# Fitting a nanobody to ribosomal protein bS20

The starting design is a 115-residue nanobody that sits against two helical stretches of its target, bS20, a protein of the bacterial small ribosomal subunit.

Target sequence: MANHKSEIKRAKQNEVRRLRNRSNKSRVKTAVKAVRLTVAEAALDRIEADLNAAKSIIDRAAQKGVIHRRTAARKISRLTRLVNTAKQS

Starting design: QLQLVESGGGLVQAGGSMRLSCAASRNTDDFSVGWHRQAPGKQRELVAKIYKTSTIYADSVKGRFTISRDNTKNTVYLQMNSLKVEDTAVYYCAALDEYRIQSYWGQGTQVTVSS

The predicted pose of the binder on its target:
Amino acid sequence: MANHKSEIKRAKQNEVRRLRNRSNKSRVKTAVKAVRLTVAEAALDRIEADLNAAKSIIDRAAQKGVIHRRTAARKISRLTRLVNTAKQS
Amino acid sequence: QLQLVESGGGLVQAGGSMRLSCAASRNTDDFSVGWHRQAPGKQRELVAKIYKTSTIYADSVKGRFTISRDNTKNTVYLQMNSLKVEDTAVYYCAALDEYRIQSYWGQGTQVTVSS
């Protein structure tokens, strides 16, 4: 009885966490895509704002454990290099 | 390794037309490709850029210049109409590979617009 109740609670908590993680991963992907599109379209007036927004979203995902800290650092580094390269080309 | 070669520059009278070509050494479908120009004593500026079907133009050339791409020839064009003396510059073709975070530049072609 108690083990069954505890297992149901744990399964429910795991499902909530899984949905939250999927949503946060989707938010990261969307933010990265926005930067890449802004770079491709040479929308230089928006490029800094889009980069900063993406950094914030990626940092929050790492803070929540949705992505590993090393992965977040790599994503931010690559986006920053991309923006800097785009500003010079 | 992507090589870009510009051609089509030269001398033209104000009000005239000229077409620049940027031949790429391989397919650039996944690159953003653009034209920049640098007049003497000025900073290089973006003129036009194409990525897939999306195009953007500097305000100074809107309505006069048209960028286009022929993927069968790996070539990007800049059609320049109603040319003005202030369009005189070295025109550079540039491509950005967003995946590799690598830009590639051509050698430039001189465009001189005489009054």

All structures and binding outcomes here are computational estimates, and none has been measured. Residues are numbered sequentially along each chain, without an antibody numbering scheme.

The binder's CDR2 residues K49, Y51 and I56 cover target A40, E41 and A42, where a helix runs into a loop. In CDR3, E98 reaches both helical stretches, while L96, Y99 and I101 lie along the one containing target R78 to A86. Framework residues H36 and W105 meet the target's terminal S89. Each step mutates the template, meaning the best design so far.

## CDR3 and the target helices

Step 1 combines S54->G, E98->M and I101->P. S54 grazes target E41, and I101 rests on target R78, R81 and L82. E98 lies against target R36, V39, A40 and L82, with backbone-mediated hydrogen bonds to R36 and A40. If these mutations are made, the binder is predicted to bind worse, so the template stays. No reliable pose emerges. Proline may distort CDR3, but the three effects cannot be separated.

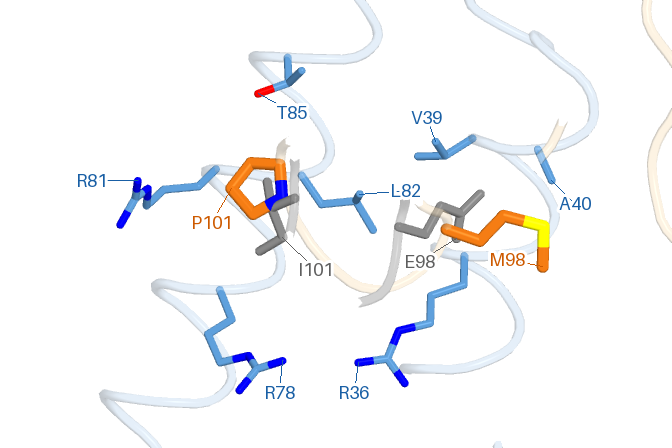
E98->M and I101->P, with old side chains in gray, new ones in orange, and target R36, V39, A40, R78, R81, L82 and T85 in blue. In every panel, a dashed line is a polar contact in that particular model; the discussion ignores those that don't recur across predictions.

Step 2 makes S103->F, at a serine that just brushes target T85 and S89. Per the model, this probably impairs recognition severely, and it is dropped. The variant cannot be placed with confidence; possibly there is too little room for a phenyl ring.

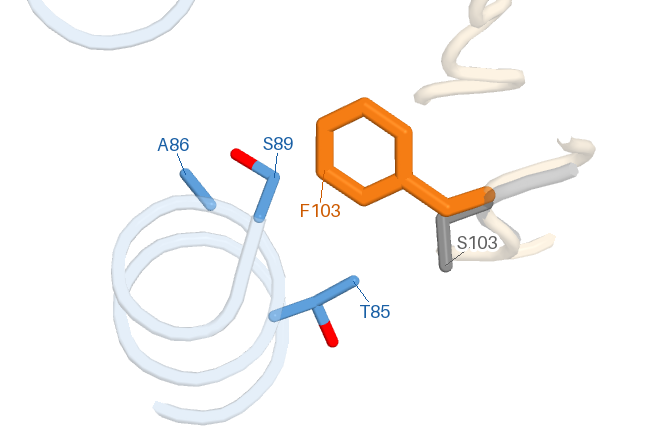
S103->F beside target T85, A86 and S89.

## CDR1 and CDR2 at the end of a helix

Step 3 makes S32->P in CDR1, where serine only skims target A40. If this mutation were made, predicted binding would be improved, and it enters the template. P32 now sits against target A40 and binder Y99 against target R36, although binder E98 loses its hydrogen bond to A40. Proline plausibly offers the alanine methyl group a nonpolar surface while stiffening the loop.

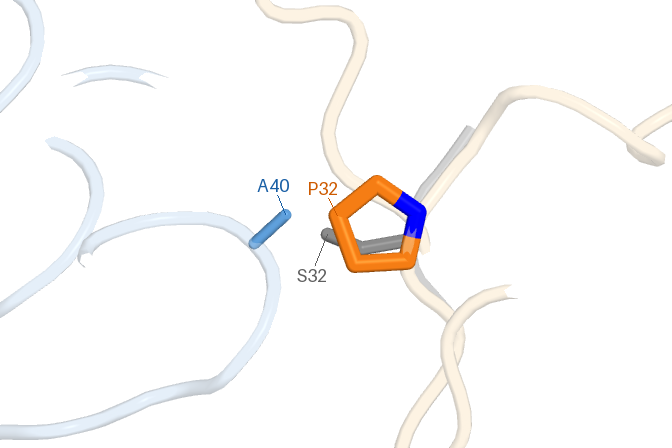
S32->P beside target A40.

Step 4 makes I56->Y in CDR2, where isoleucine leans on target A42. The variant is expected to bind more strongly than the template, and replaces it. Y56 keeps the same partner, while hydrogen bonds appear from binder K49 to the target V39 backbone, binder S54 to target E41, and binder E98 to the target A40 backbone. The broad ring may help by seating its neighbours better.

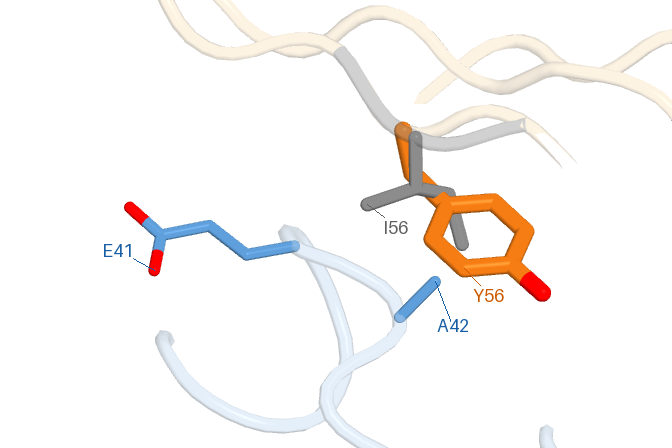
I56->Y beside target E41 and A42.

Step 5 makes P32->T, replacing the proline that rests on target A40. In brief, the prediction is far worse, so P32 stays. No dependable pose is obtained. Since serine and threonine both trail proline, the position seems to prefer a rigid, nonpolar ring to a small hydroxyl side chain.

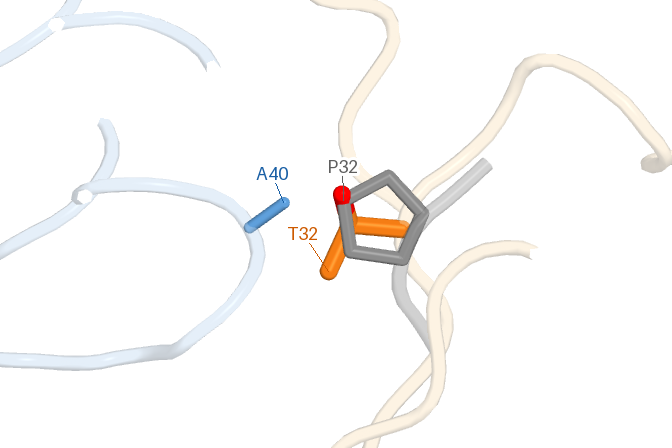
P32->T beside target A40.

Step 6 makes Y56->E, at the ring that covers target A42. Swapping in glutamate is predicted to leave a much weaker binder, and Y56 is retained. The pose is uncertain, but glutamate offers less nonpolar surface than isoleucine or tyrosine and may be repelled by target E41.

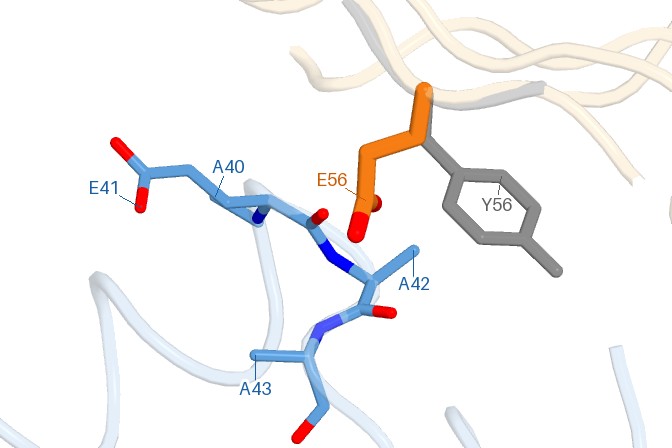
Y56->E, with the variant laid onto the earlier design's pose, beside target A40, E41, A42 and A43.

## Backbone contacts of CDR3 and CDR2

Step 7 makes Y99->L, at a residue that forms a backbone hydrogen bond with target R78. If this mutation is made, the binder is expected to bind about equally well, and the template is unchanged. L99 keeps the bond, which presumably needs no aromatic ring.

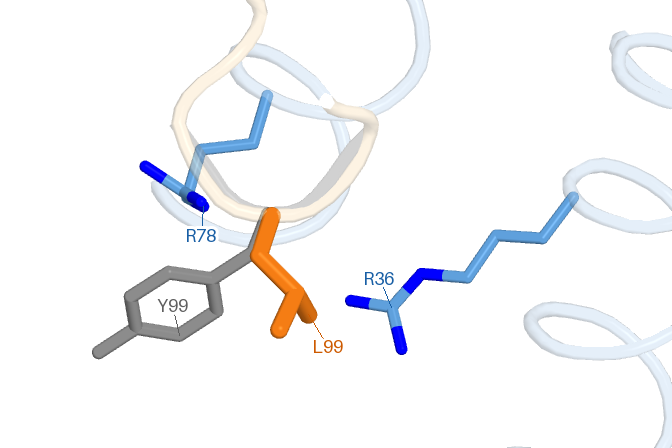
Y99->L beside target R36 and R78.

Step 8 makes Y99->V, placing a shorter, branched side chain at the same link to target R78. Per the model, this probably leaves recognition intact, and Y99 again stays. The backbone bond survives, suggesting that nonpolar bulk matters little here.

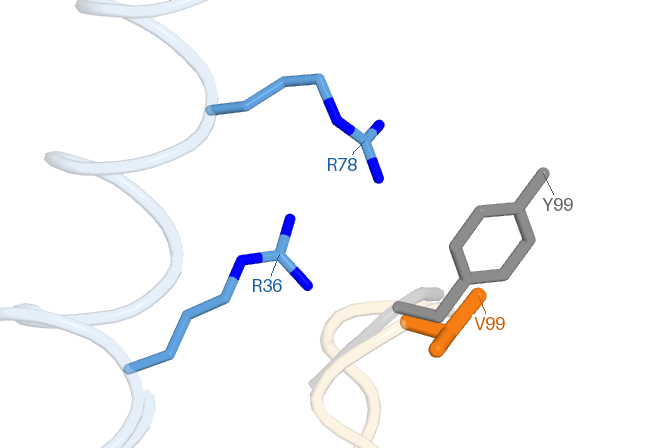
Y99->V beside target R36 and R78.

Step 9 makes K49->N. The lysine hydrogen-bonds to the backbone of target V39 and lies against target A42. If it were replaced in this way, modelled binding would be badly compromised, so K49 remains. There is no trustworthy pose, but asparagine is probably too short to do the same job. It also lacks the positive charge that suits exposed carbonyls at a helix's C-terminal end.

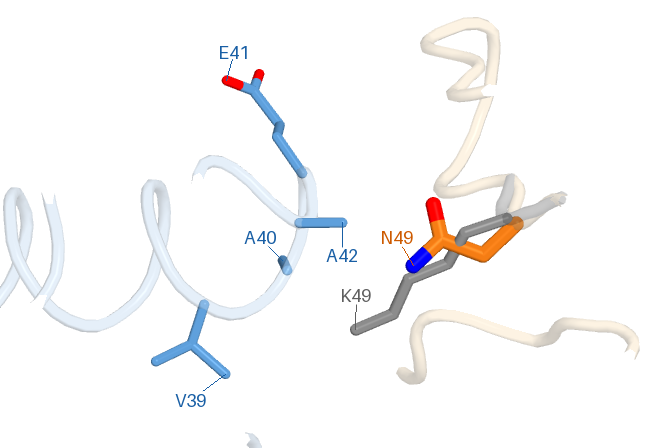
K49->N, with the variant laid onto the earlier design's pose, beside target V39, A40, E41 and A42.

## CDR3 around target R36, and the CDR1 flank

Step 10 makes E98->H. The glutamate touches target R36, V39 and L82 and hydrogen-bonds to the target A40 backbone. The variant is predicted to show weaker binding than the template and is set aside. H98 retains only the contact with target R36, although binder H36 gains a hydrogen bond to the target S89 backbone. A compact polar ring seems unable to span both helices.

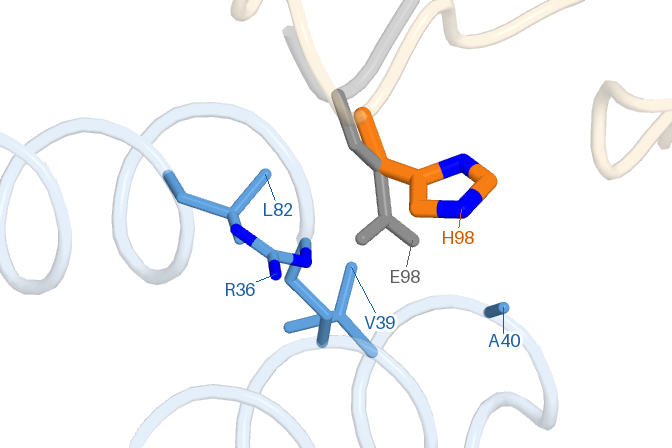
E98->H among target R36, V39, A40 and L82.

Step 11 makes E98->M alone, replacing the same glutamate against target R36, V39, A40 and L82. In a word, the computed outcome is better, and M98 joins the template. It nestles against target R36, A40 and L82, while binder K49 slips off target A42. A flexible, uncharged chain likely suits a patch formed by alanine, leucine and the arginine's hydrocarbon stem. The loss in step 1 therefore probably involves one or both of the other mutations.

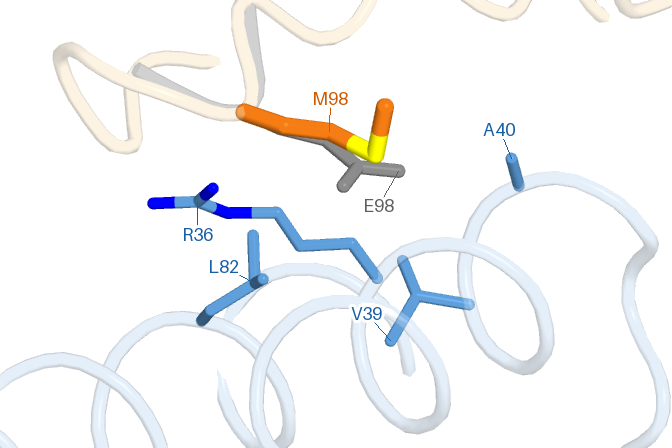
E98->M among target R36, V39, A40 and L82.

Step 12 combines D29->V, F31->I and Y99->D. The two CDR1 residues have no lasting contact with the target, while Y99 here leans on target R36 and keeps its backbone bond to target R78. Swapping in all three is predicted to give a stronger binder, which becomes the template. D99 preserves the backbone bond and forms a salt bridge with target R36; binder V29 and I31 remain unengaged. Binder M98 gains a backbone hydrogen bond to target R36, and binder Y51 loses a contact with target L37. The charge pair is an appealing explanation, but no variant isolates it.

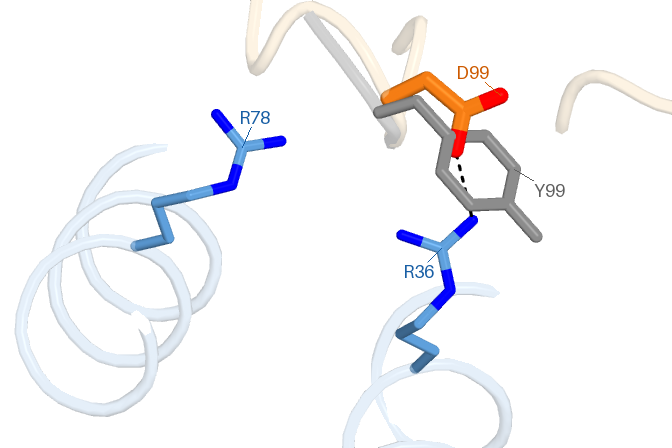
Y99->D beside target R36 and R78.

Step 13 makes V29->D, restoring aspartate at a position with no regular target partner. If this reversal is made, the binder is predicted to bind about equally well, and the template keeps V29. Aspartate finds no partner either, so position 29 probably contributes little to step 12.

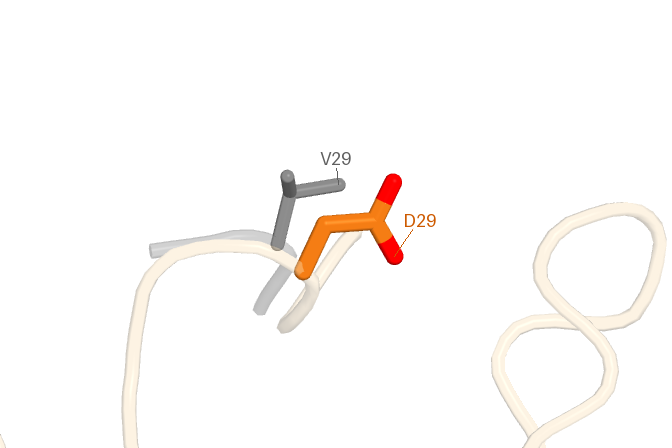
V29->D, with no target residue close enough to be drawn.

## CDR2 and CDR3 across the binding face

Step 14 makes Y51->S, at a ring that rests on target A40. Per the model, this probably impairs recognition, and Y51 stays. S51 touches target E41 and hydrogen-bonds to its backbone, while binder L96 and M98 pick up target T85 and V39, respectively. However, binder K49 loses its bond to target V39, and binder S54 lets go of target E41. The ring may support a CDR2 arrangement worth more than the new contacts.

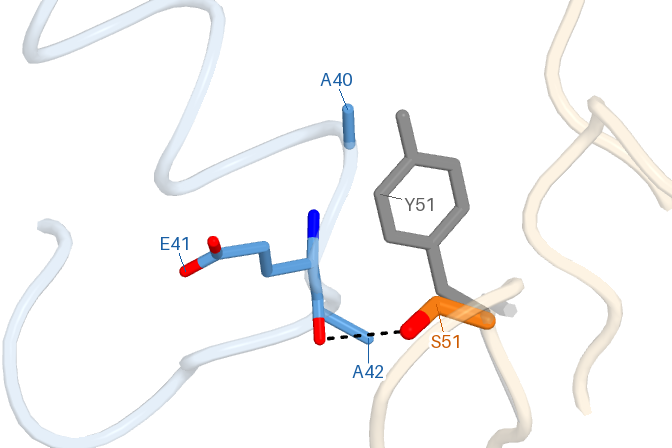
Y51->S, with the old binder laid onto the new pose, beside target A40, E41 and A42.

Step 15 makes M98->Y. Methionine fits against target R36, A40 and L82, with a backbone hydrogen bond to R36. If this mutation were made, predicted binding would be severely compromised, so M98 is kept. Y98 hydrogen-bonds to the backbone of target R36 and A40 and touches target R36, V39 and L82, while binder K49 reaches target A40. Yet binder D99 loses its salt bridge, and binder S54 parts from target E41. Tyrosine, like histidine, may be too rigid for this site, making its own contacts at its neighbours' expense.

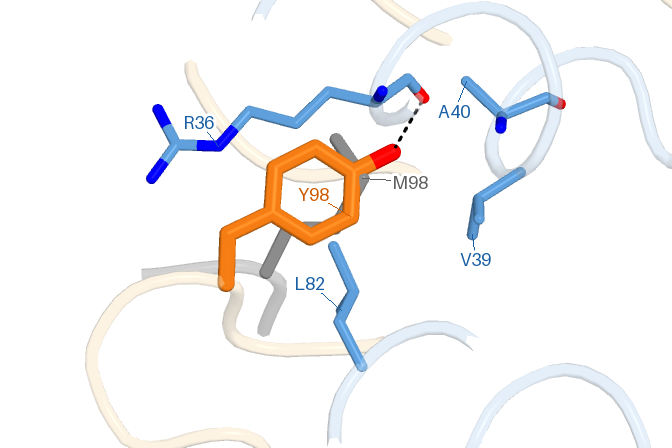
M98->Y among target R36, V39, A40 and L82.

Step 16 makes K52->R, at a CDR2 lysine that does not consistently reach the target. The variant is expected to bind on par with the template and is not carried forward. Arginine also makes no lasting contact, as might be expected of a conservative change outside the interface.

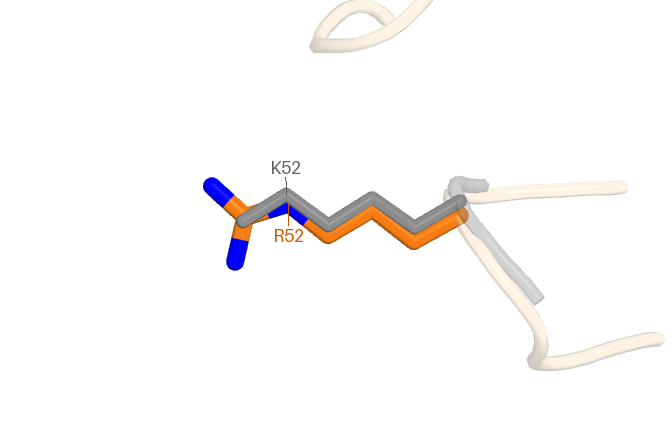
K52->R, with no target residue near enough to be drawn.

Step 17 combines Y51->L, Y56->R and I101->F. The tyrosines cover target A40 and A42, respectively, and I101 lies on target R78, R81 and L82. Summed up, the prediction is far worse, and the template stands. L51 only grazes target A40, while R56 shifts to target A43 and approaches the like charge of target R46. F101 keeps isoleucine's partners and adds a backbone hydrogen bond to target T85. Binder M98 gains target V39, but binder K49 loses its bond to that residue, and binder S54 releases target E41. Charge repulsion and looser CDR2 packing are plausible causes, though no single mutation can be blamed.

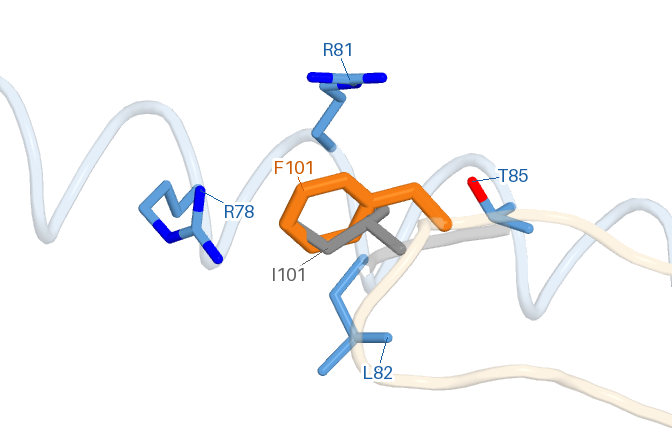
I101->F beside target R78, R81, L82 and T85.

## The whole interface

The best design overall is the template from step 12, carrying D29->V, F31->I, S32->P, I56->Y, E98->M and Y99->D. It is predicted to bind far better than the start, and its interface is modelled with moderate confidence.

Final design: QLQLVESGGGLVQAGGSMRLSCAASRNTVDIPVGWHRQAPGKQRELVAKIYKTSTYYADSVKGRFTISRDNTKNTVYLQMNSLKVEDTAVYYCAALDMDRIQSYWGQGTQVTVSS

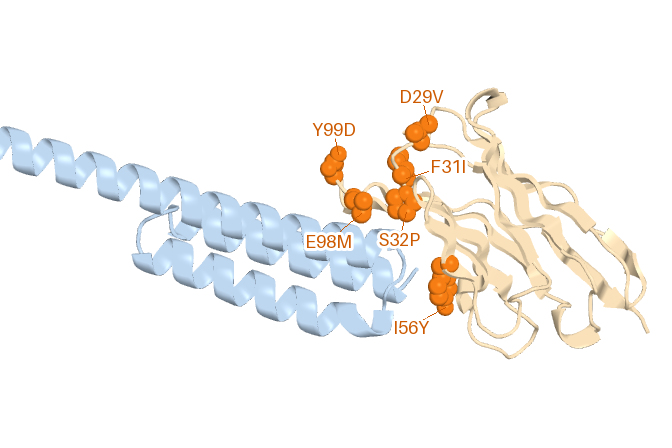
The final complex, with the target in pale blue, the binder in pale orange, and side chains that differ from the start as orange spheres.

Around target V39 to A42, the predictions favor a binder with rings for packing: proline at 32 and tyrosines at 51 and 56. Alongside them, the binder's long K49 reaches the target V39 backbone, and its small S54 hydrogen-bonds to target E41. Across the helices, they favor a flexible, nonpolar methionine at binder position 98. Position 99 tolerates several side chains, and aspartate, paired with target R36, belongs to the best combination. Binder L96 and I101 supply nonpolar contact along target R78 to A86. Framework H36 and W105 meet target S89, and framework R44 bonds to the target Q88 backbone, though these three positions are untested.

The predictions disfavor histidine or tyrosine at binder position 98, phenylalanine at 103, glutamate at 56, and short polar residues at 32, 49 or 51. They also argue against gaining a local hydrogen bond when the price is the CDR2 network or the salt bridge to target R36.